# A minibinder at the surface of maleylpyruvate isomerase

The target was maleylpyruvate isomerase from Roseobacteraceae.

Target sequence: MPPGASKQAALDLLKERQGKGARYDAPDAPGADLLLARRGTAFFARKLNELSDSDLDKPSLCDGWSRRHVIADICFSARAQAIALKKLREPLTLEEETWTPDLALGITLPPHALRHLFDHTAIHLNVEYRDLTNDDWQRSLALGPDSALPVRELPIRRAQEIWLAAYHLAVDVRLLDLPDFQKRTNS

Starting binder: SFDFEKIKASVNSMNDEQVEALLEKLANEMLEIVKEGDEEKFEEFLDRAEEALGIFNIQLLYDVFKEKV

All structures and binding effects described here were computed rather than measured, and may be mistaken.

## The binder's helices and the target's arginines

The first trial placed V11Q/K66F on the binder: predicted binding fell far below that of the template, the best design so far and at this point the starting sequence. Binder K66 had rested against target L14 and Y24. F66 instead lay against target H116, L117 and H120, with a backbone hydrogen bond to R79, while Q11 made no lasting contact. The binder had adopted a different pose, a shift that neither mutation could be blamed for individually.

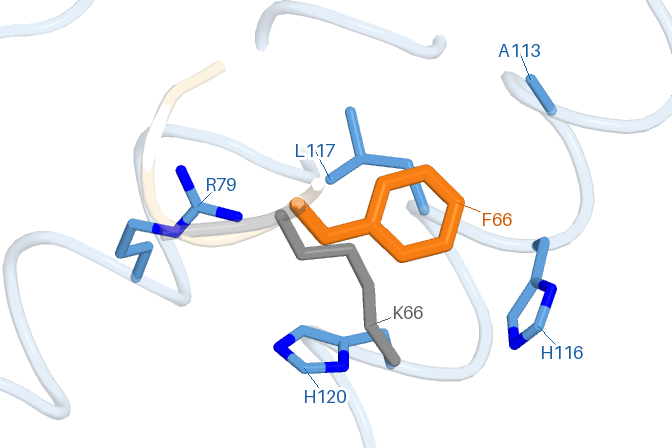
K66F with target R79, H116, L117 and H120, the old binder laid onto the new pose; in close-ups the old side chain is gray, the new one orange and target residues blue. Here and below, any dashes link polar atoms that lie close in one sampled model; some don't hold up in repeat predictions, and the text doesn't count them.

The sequence containing F42V/Y62L was predicted to bind much more loosely, and its position on the target was uncertain. Binder F42 had covered target L13, while Y62 had lain along target L14, R17 and Q18 and hydrogen-bonded to R17. Smaller aliphatic side chains may have left these surfaces poorly covered, and leucine offered no polar group to the arginine.

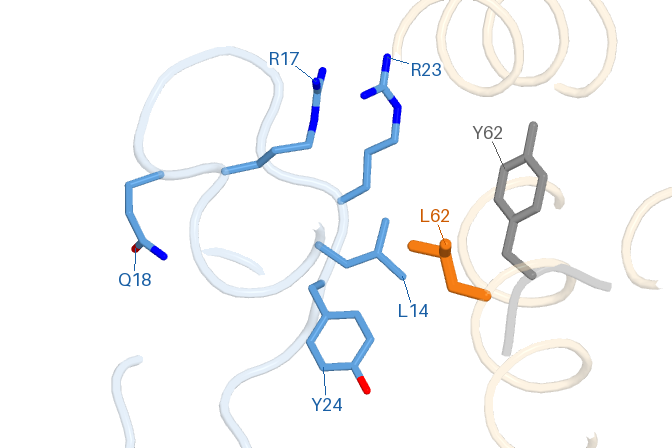
Y62L with target L14, R17 and Q18.

The predicted affinity conferred by V19Q/E20D/N57S trailed far behind the template's. Binder Q19 added a hydrogen bond to target R46, and D20 preserved the salt bridge to target R39. The short S57, however, lost asparagine's hydrogen bond to R46, and binder E43 and L46 each gave up a polar link to target R17. These losses apparently outweighed the new bond.

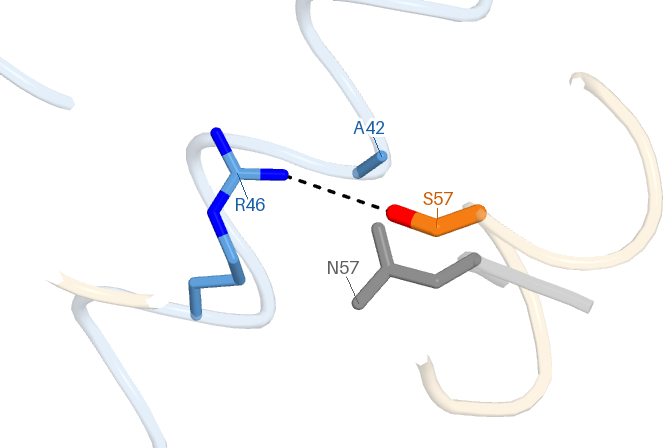
N57S with target A42 and R46.

With E20Q/L46E/E50D on the binder, computed binding went down. Q20 still leaned on target R39, without the salt bridge. Binder L46 and E50 had both engaged target R17, but E46 turned to target R23 and Y24, and the shorter D50 only grazed R23. A new salt bridge to R23 seemed a poor exchange for the hold on R17, which also lost its hydrogen bond from binder Y62.

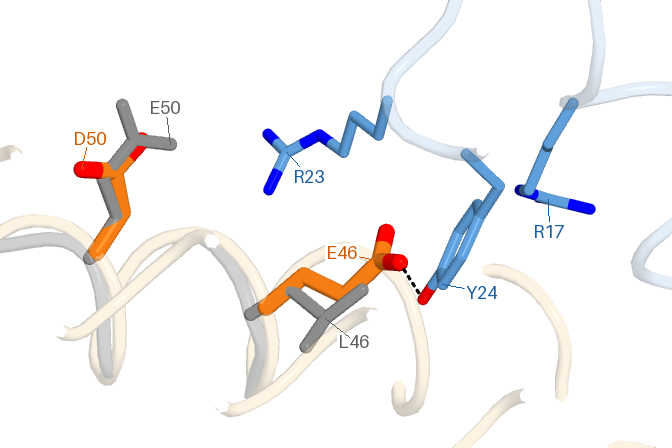
L46E/E50D with target R17, R23 and Y24, the old binder laid onto the new pose.

The sequence containing V19G/F56M was expected to bind far more weakly, and no reliable complex emerged. Binder F56 had filled a largely nonpolar pocket lined by target T41, A42, A45, F118, D119, A122 and I123. Flexible methionine may have fitted it less well than a rigid ring. Glycine also removed the side chain that had met target R46, and could have destabilized binder helix 2.

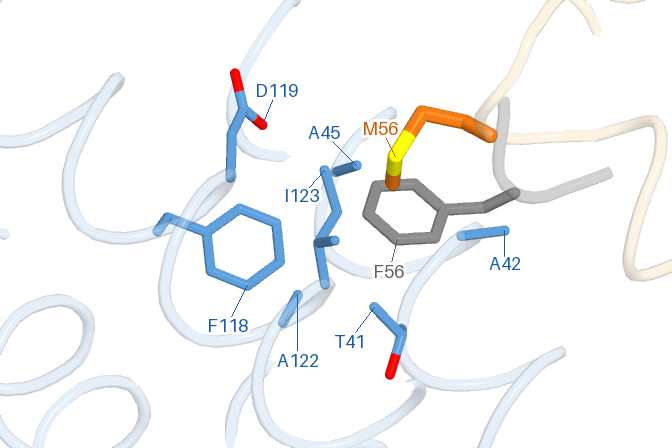
F56M with target T41, A42, A45, F118, A122 and I123.

## Along the target's first helix

The modelled affinity conferred by E43Q/K66R exceeded the template's, and this sequence became the new template. Binder Q43 hydrogen-bonded to target R17 in place of glutamate's salt bridge. K66 had touched target L14 and Y24 while sitting close to the like charge of R130; R66 lay against L11 and Y24 without that close approach. Relief of repulsion may have helped, although the mutations were not tested separately.

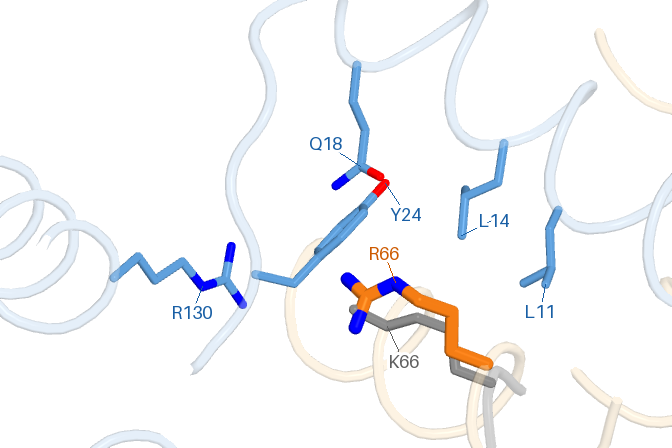
K66R with target L11, L14, Y24 and R130.

K35M/F42I/Y62F on the binder lowered predicted binding. M35 scarcely reached target S6, and I42 met target L13 as phenylalanine had. F62 retained the contacts with target L14 and Q18 but, lacking a hydroxyl, lost the hydrogen bond to R17. That suggested a role for a polar tip at position 62, though a poorer fit of I42 could also have contributed.

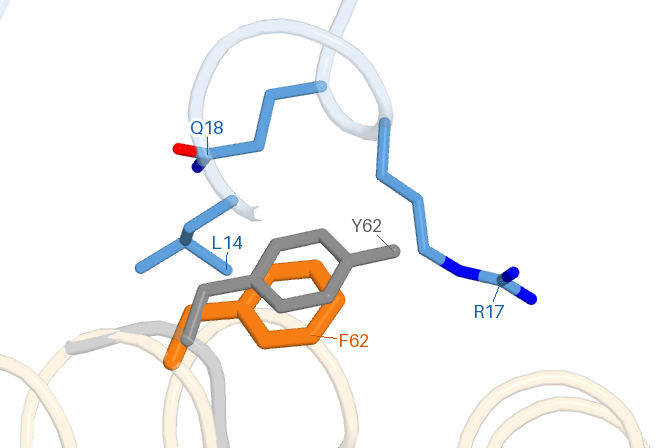
Y62F with target L14, R17 and Q18.

The sequence containing F42R/N57Y was predicted to bind far more loosely and could not be placed with confidence. Arginine put a charge where binder F42 had covered nonpolar target L13, close to positive R17. Tyrosine brought a bulky ring where binder N57 had hydrogen-bonded to target R46. Either mismatch might have disrupted the complex.

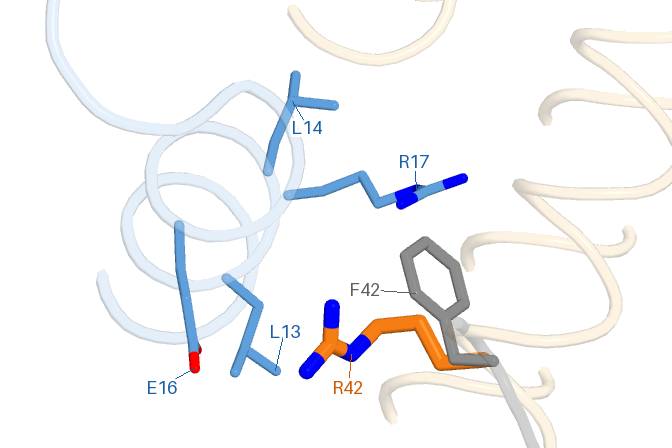
F42R with target L13, E16 and R17.

The computed affinity conferred by N15Y/Q43L fell well short of the template's. Binder Y15 remained at the fringe of target R46, while L43 could not reproduce glutamine's hydrogen bond to target R17. Near position 15, binder N12 and M14 lost their hydrogen bonds to target N49 and R46. Polar contacts had thus thinned in separate parts of the interface, a plausible source of the drop.

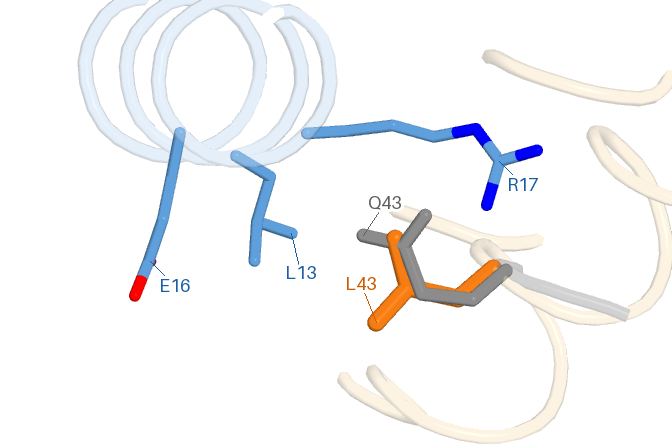
Q43L with target L13, E16 and R17.

Placing R66W/V69W on the binder reduced predicted binding. W66 spread over target L11, L14 and K15 and hydrogen-bonded to Q18, but left Y24; W69 kept L11 and left K7. Despite some new contacts elsewhere, binder F42, Y62 and F65 lost interactions with target L13, R17 and A10, respectively. The large rings appeared to have been accommodated at their neighbors' expense.

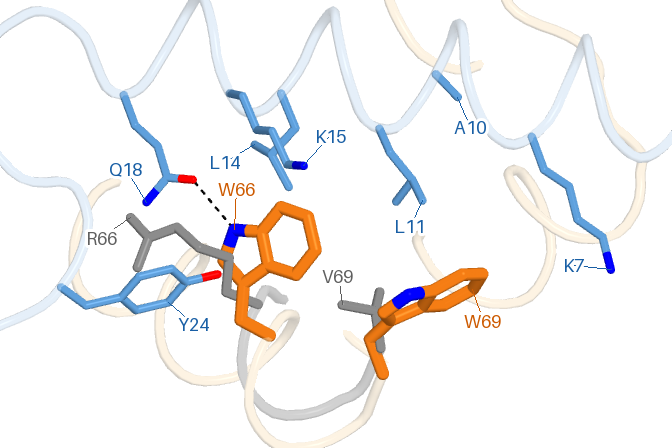
R66W/V69W with target K7, L11, L14, K15, Q18 and Y24.

## Target R17, R46 and the pocket at F118

The sequence containing E20Q/N57D/Y62E was predicted to bind more tightly and was carried forward as the template. Binder D57 turned a hydrogen bond with target R46 into a salt bridge. E62 still lay along target L14 and Q18, now with a salt bridge to R17 and a hydrogen bond to Q18. Q20 gave up its salt bridge to target R39, while binder D16 gained one to R46. Well-placed carboxylates probably suited this arginine-rich surface, but no single mutation could be credited, and E20Q had also appeared in a weaker variant.

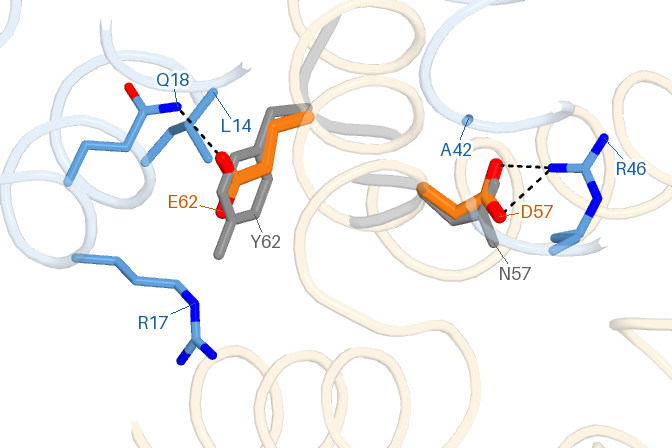
Y62E/N57D with target L14, R17, Q18 and R46.

The predicted affinity conferred by L46A/F56L/V69E lagged far behind that of the new template. Binder L56 still reached target T41, A42, F118 and A122, but no longer A45, D119 or I123. A46 lost the backbone hydrogen bond to target R17, binder E62 lost its salt bridge there, and E69 withdrew from target A10 and L11. The underfilled pocket was a likely contributor, consistent with the earlier methionine variant.

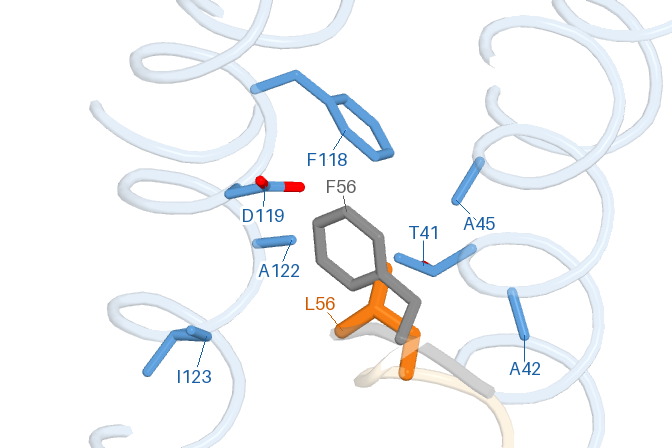
F56L with target A45, F118, D119, A122 and I123.

N12H/D57N/R66A on the binder sent computed binding sharply down. In the template, binder N12 nestled against target R46 and N49 and made a backbone hydrogen bond with K47; H12 only brushed this region. The salt bridges from binder positions 57 and 16 to R46 both disappeared, and A66 was too short to cover target L11, L14 and Y24. Any of these losses could have mattered.

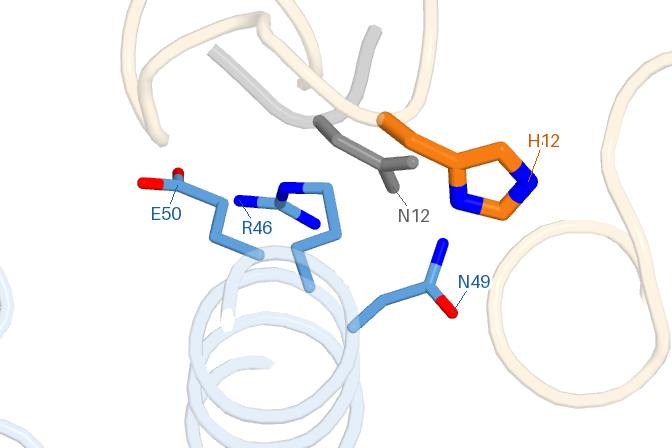
N12H with target R46, N49 and E50.

## The two ends of the binder

The sequence containing M14Q/V69D was predicted to bind about as tightly as the template, which was retained. Binder Q14, like methionine, hardly met target R46 and K47. D69 surrendered valine's contacts with target A10 and L11 and only skimmed K7, while other contacts came and went, including the loss of the salt bridge from binder D16 to R46. The terminal valine appeared dispensable.

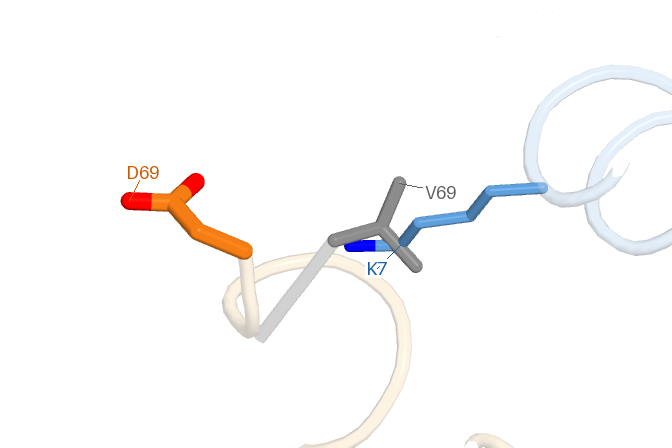
V69D with target K7, the old binder laid onto the new pose.

The modelled affinity conferred by N12R/V19L/R66A was far below the template's. Binder L19 met target R46 as valine had, but R12 lost asparagine's close fit, perhaps in part because it brought positive charge toward target R46 and K47. A66 again left target L11, L14 and Y24 largely uncovered. Since both R66A variants also altered N12, the two effects could not be separated.

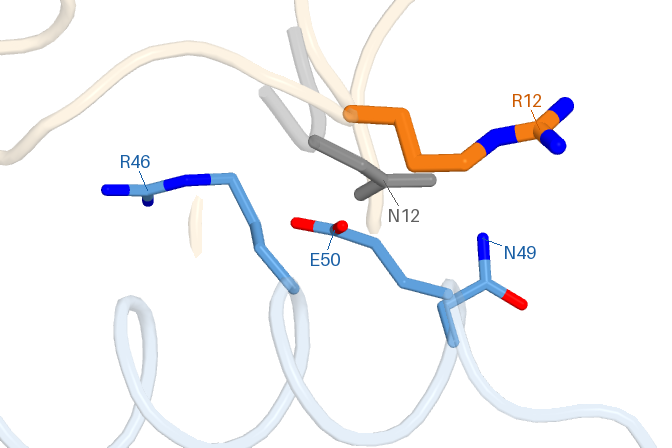
N12R with target R46, N49 and E50.

With D47G/Q59M/V69A on the binder, predicted binding was roughly flat, and the template stayed. Binder G47 lost the salt bridge to target R17, as did E62, and A69 made only faint contact with target K7, A10 and L11. M59 gained a contact with target N126, which may have compensated. The contacts did not fully explain why these losses cost so little.

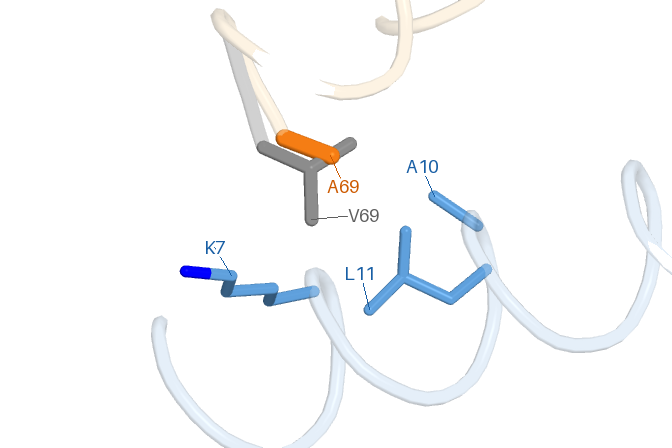
V69A with target K7, A10 and L11.

The sequence containing N12W/D16Y/L60Y was expected to bind much more loosely, with no dependable binding mode. Binder D16 had formed salt bridges with target R39 and R46, L60 had rested on target R38 and R39, and N12 had fitted beside target N49. The aromatic replacements removed a complementary charge and may have crowded these sites.

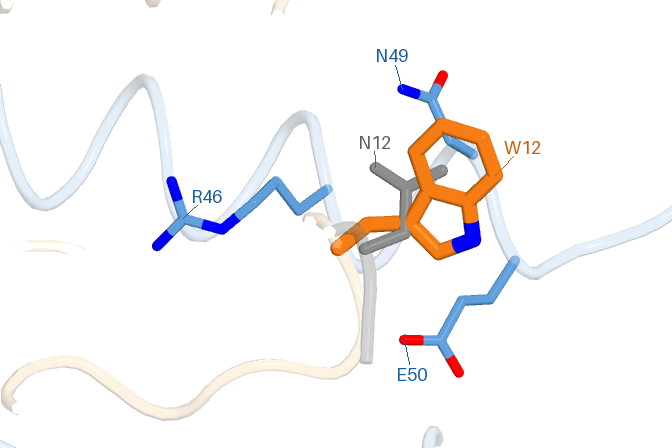
N12W with target R46, N49 and E50, the variant laid onto the earlier design's pose.

The predicted affinity conferred by N12G/D63L trailed the template's. Binder G12 had no side chain to lay against target R46 and N49, and L63 forfeited the salt bridge to target R130 for a glancing contact with R38. Both losses plausibly weakened the complex.

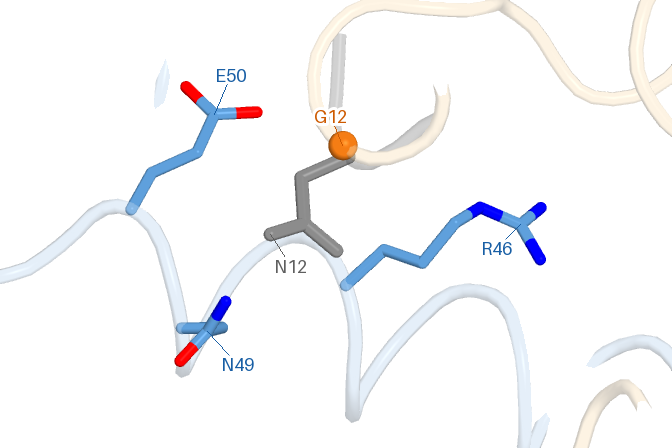
N12G with target R46, N49 and E50.

## The interface as a whole

The best design combined E43Q/K66R with E20Q/N57D/Y62E. It was predicted to bind far better than the starting sequence, with a confidently modelled interface.

Final binder: SFDFEKIKASVNSMNDEQVQALLEKLANEMLEIVKEGDEEKFQEFLDRAEEALGIFDIQLLEDVFREKV

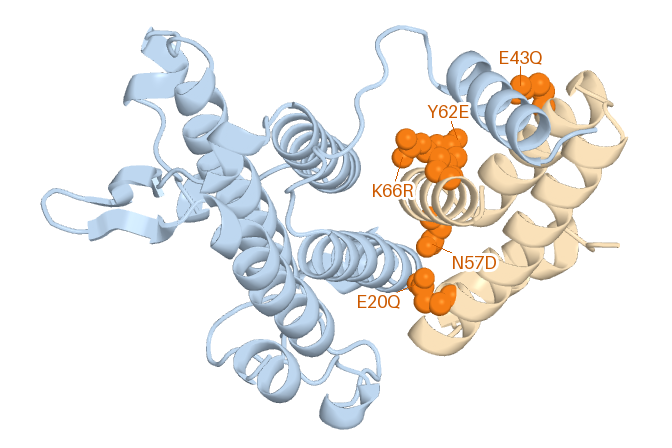
The whole final complex, with the target pale blue, the binder pale orange and side chains that differ from the start as orange spheres.

Because every trial combined mutations, the preferences at individual positions remained inferences. The predictions favored phenylalanine at binder position 56, filling the pocket between target A42 and F118, and at position 42, over target L13. Around these nonpolar contacts they favored acidic side chains facing the target's arginines: D16 at R39 and R46, D57 at R46, E50 and E62 at R17, and D63 at R130. They also favored a compact asparagine at binder position 12, a hydrogen-bonding glutamine at 43, leucine at 46 and 60, and a long arginine at 66 reaching target L11, L14 and Y24.

Not every salt bridge appeared necessary, since those from the side chains at binder positions 20, 43 and 47 were lost in variants that matched or beat their templates. Binder positions 14 and 59 also tolerated change, and 69 accepted small residues. The predictions argued against shrinking the phenylalanines, replacing N12, putting nonpolar side chains at 43, 62 or 63, and introducing bulky rings at 57, 60 or 66.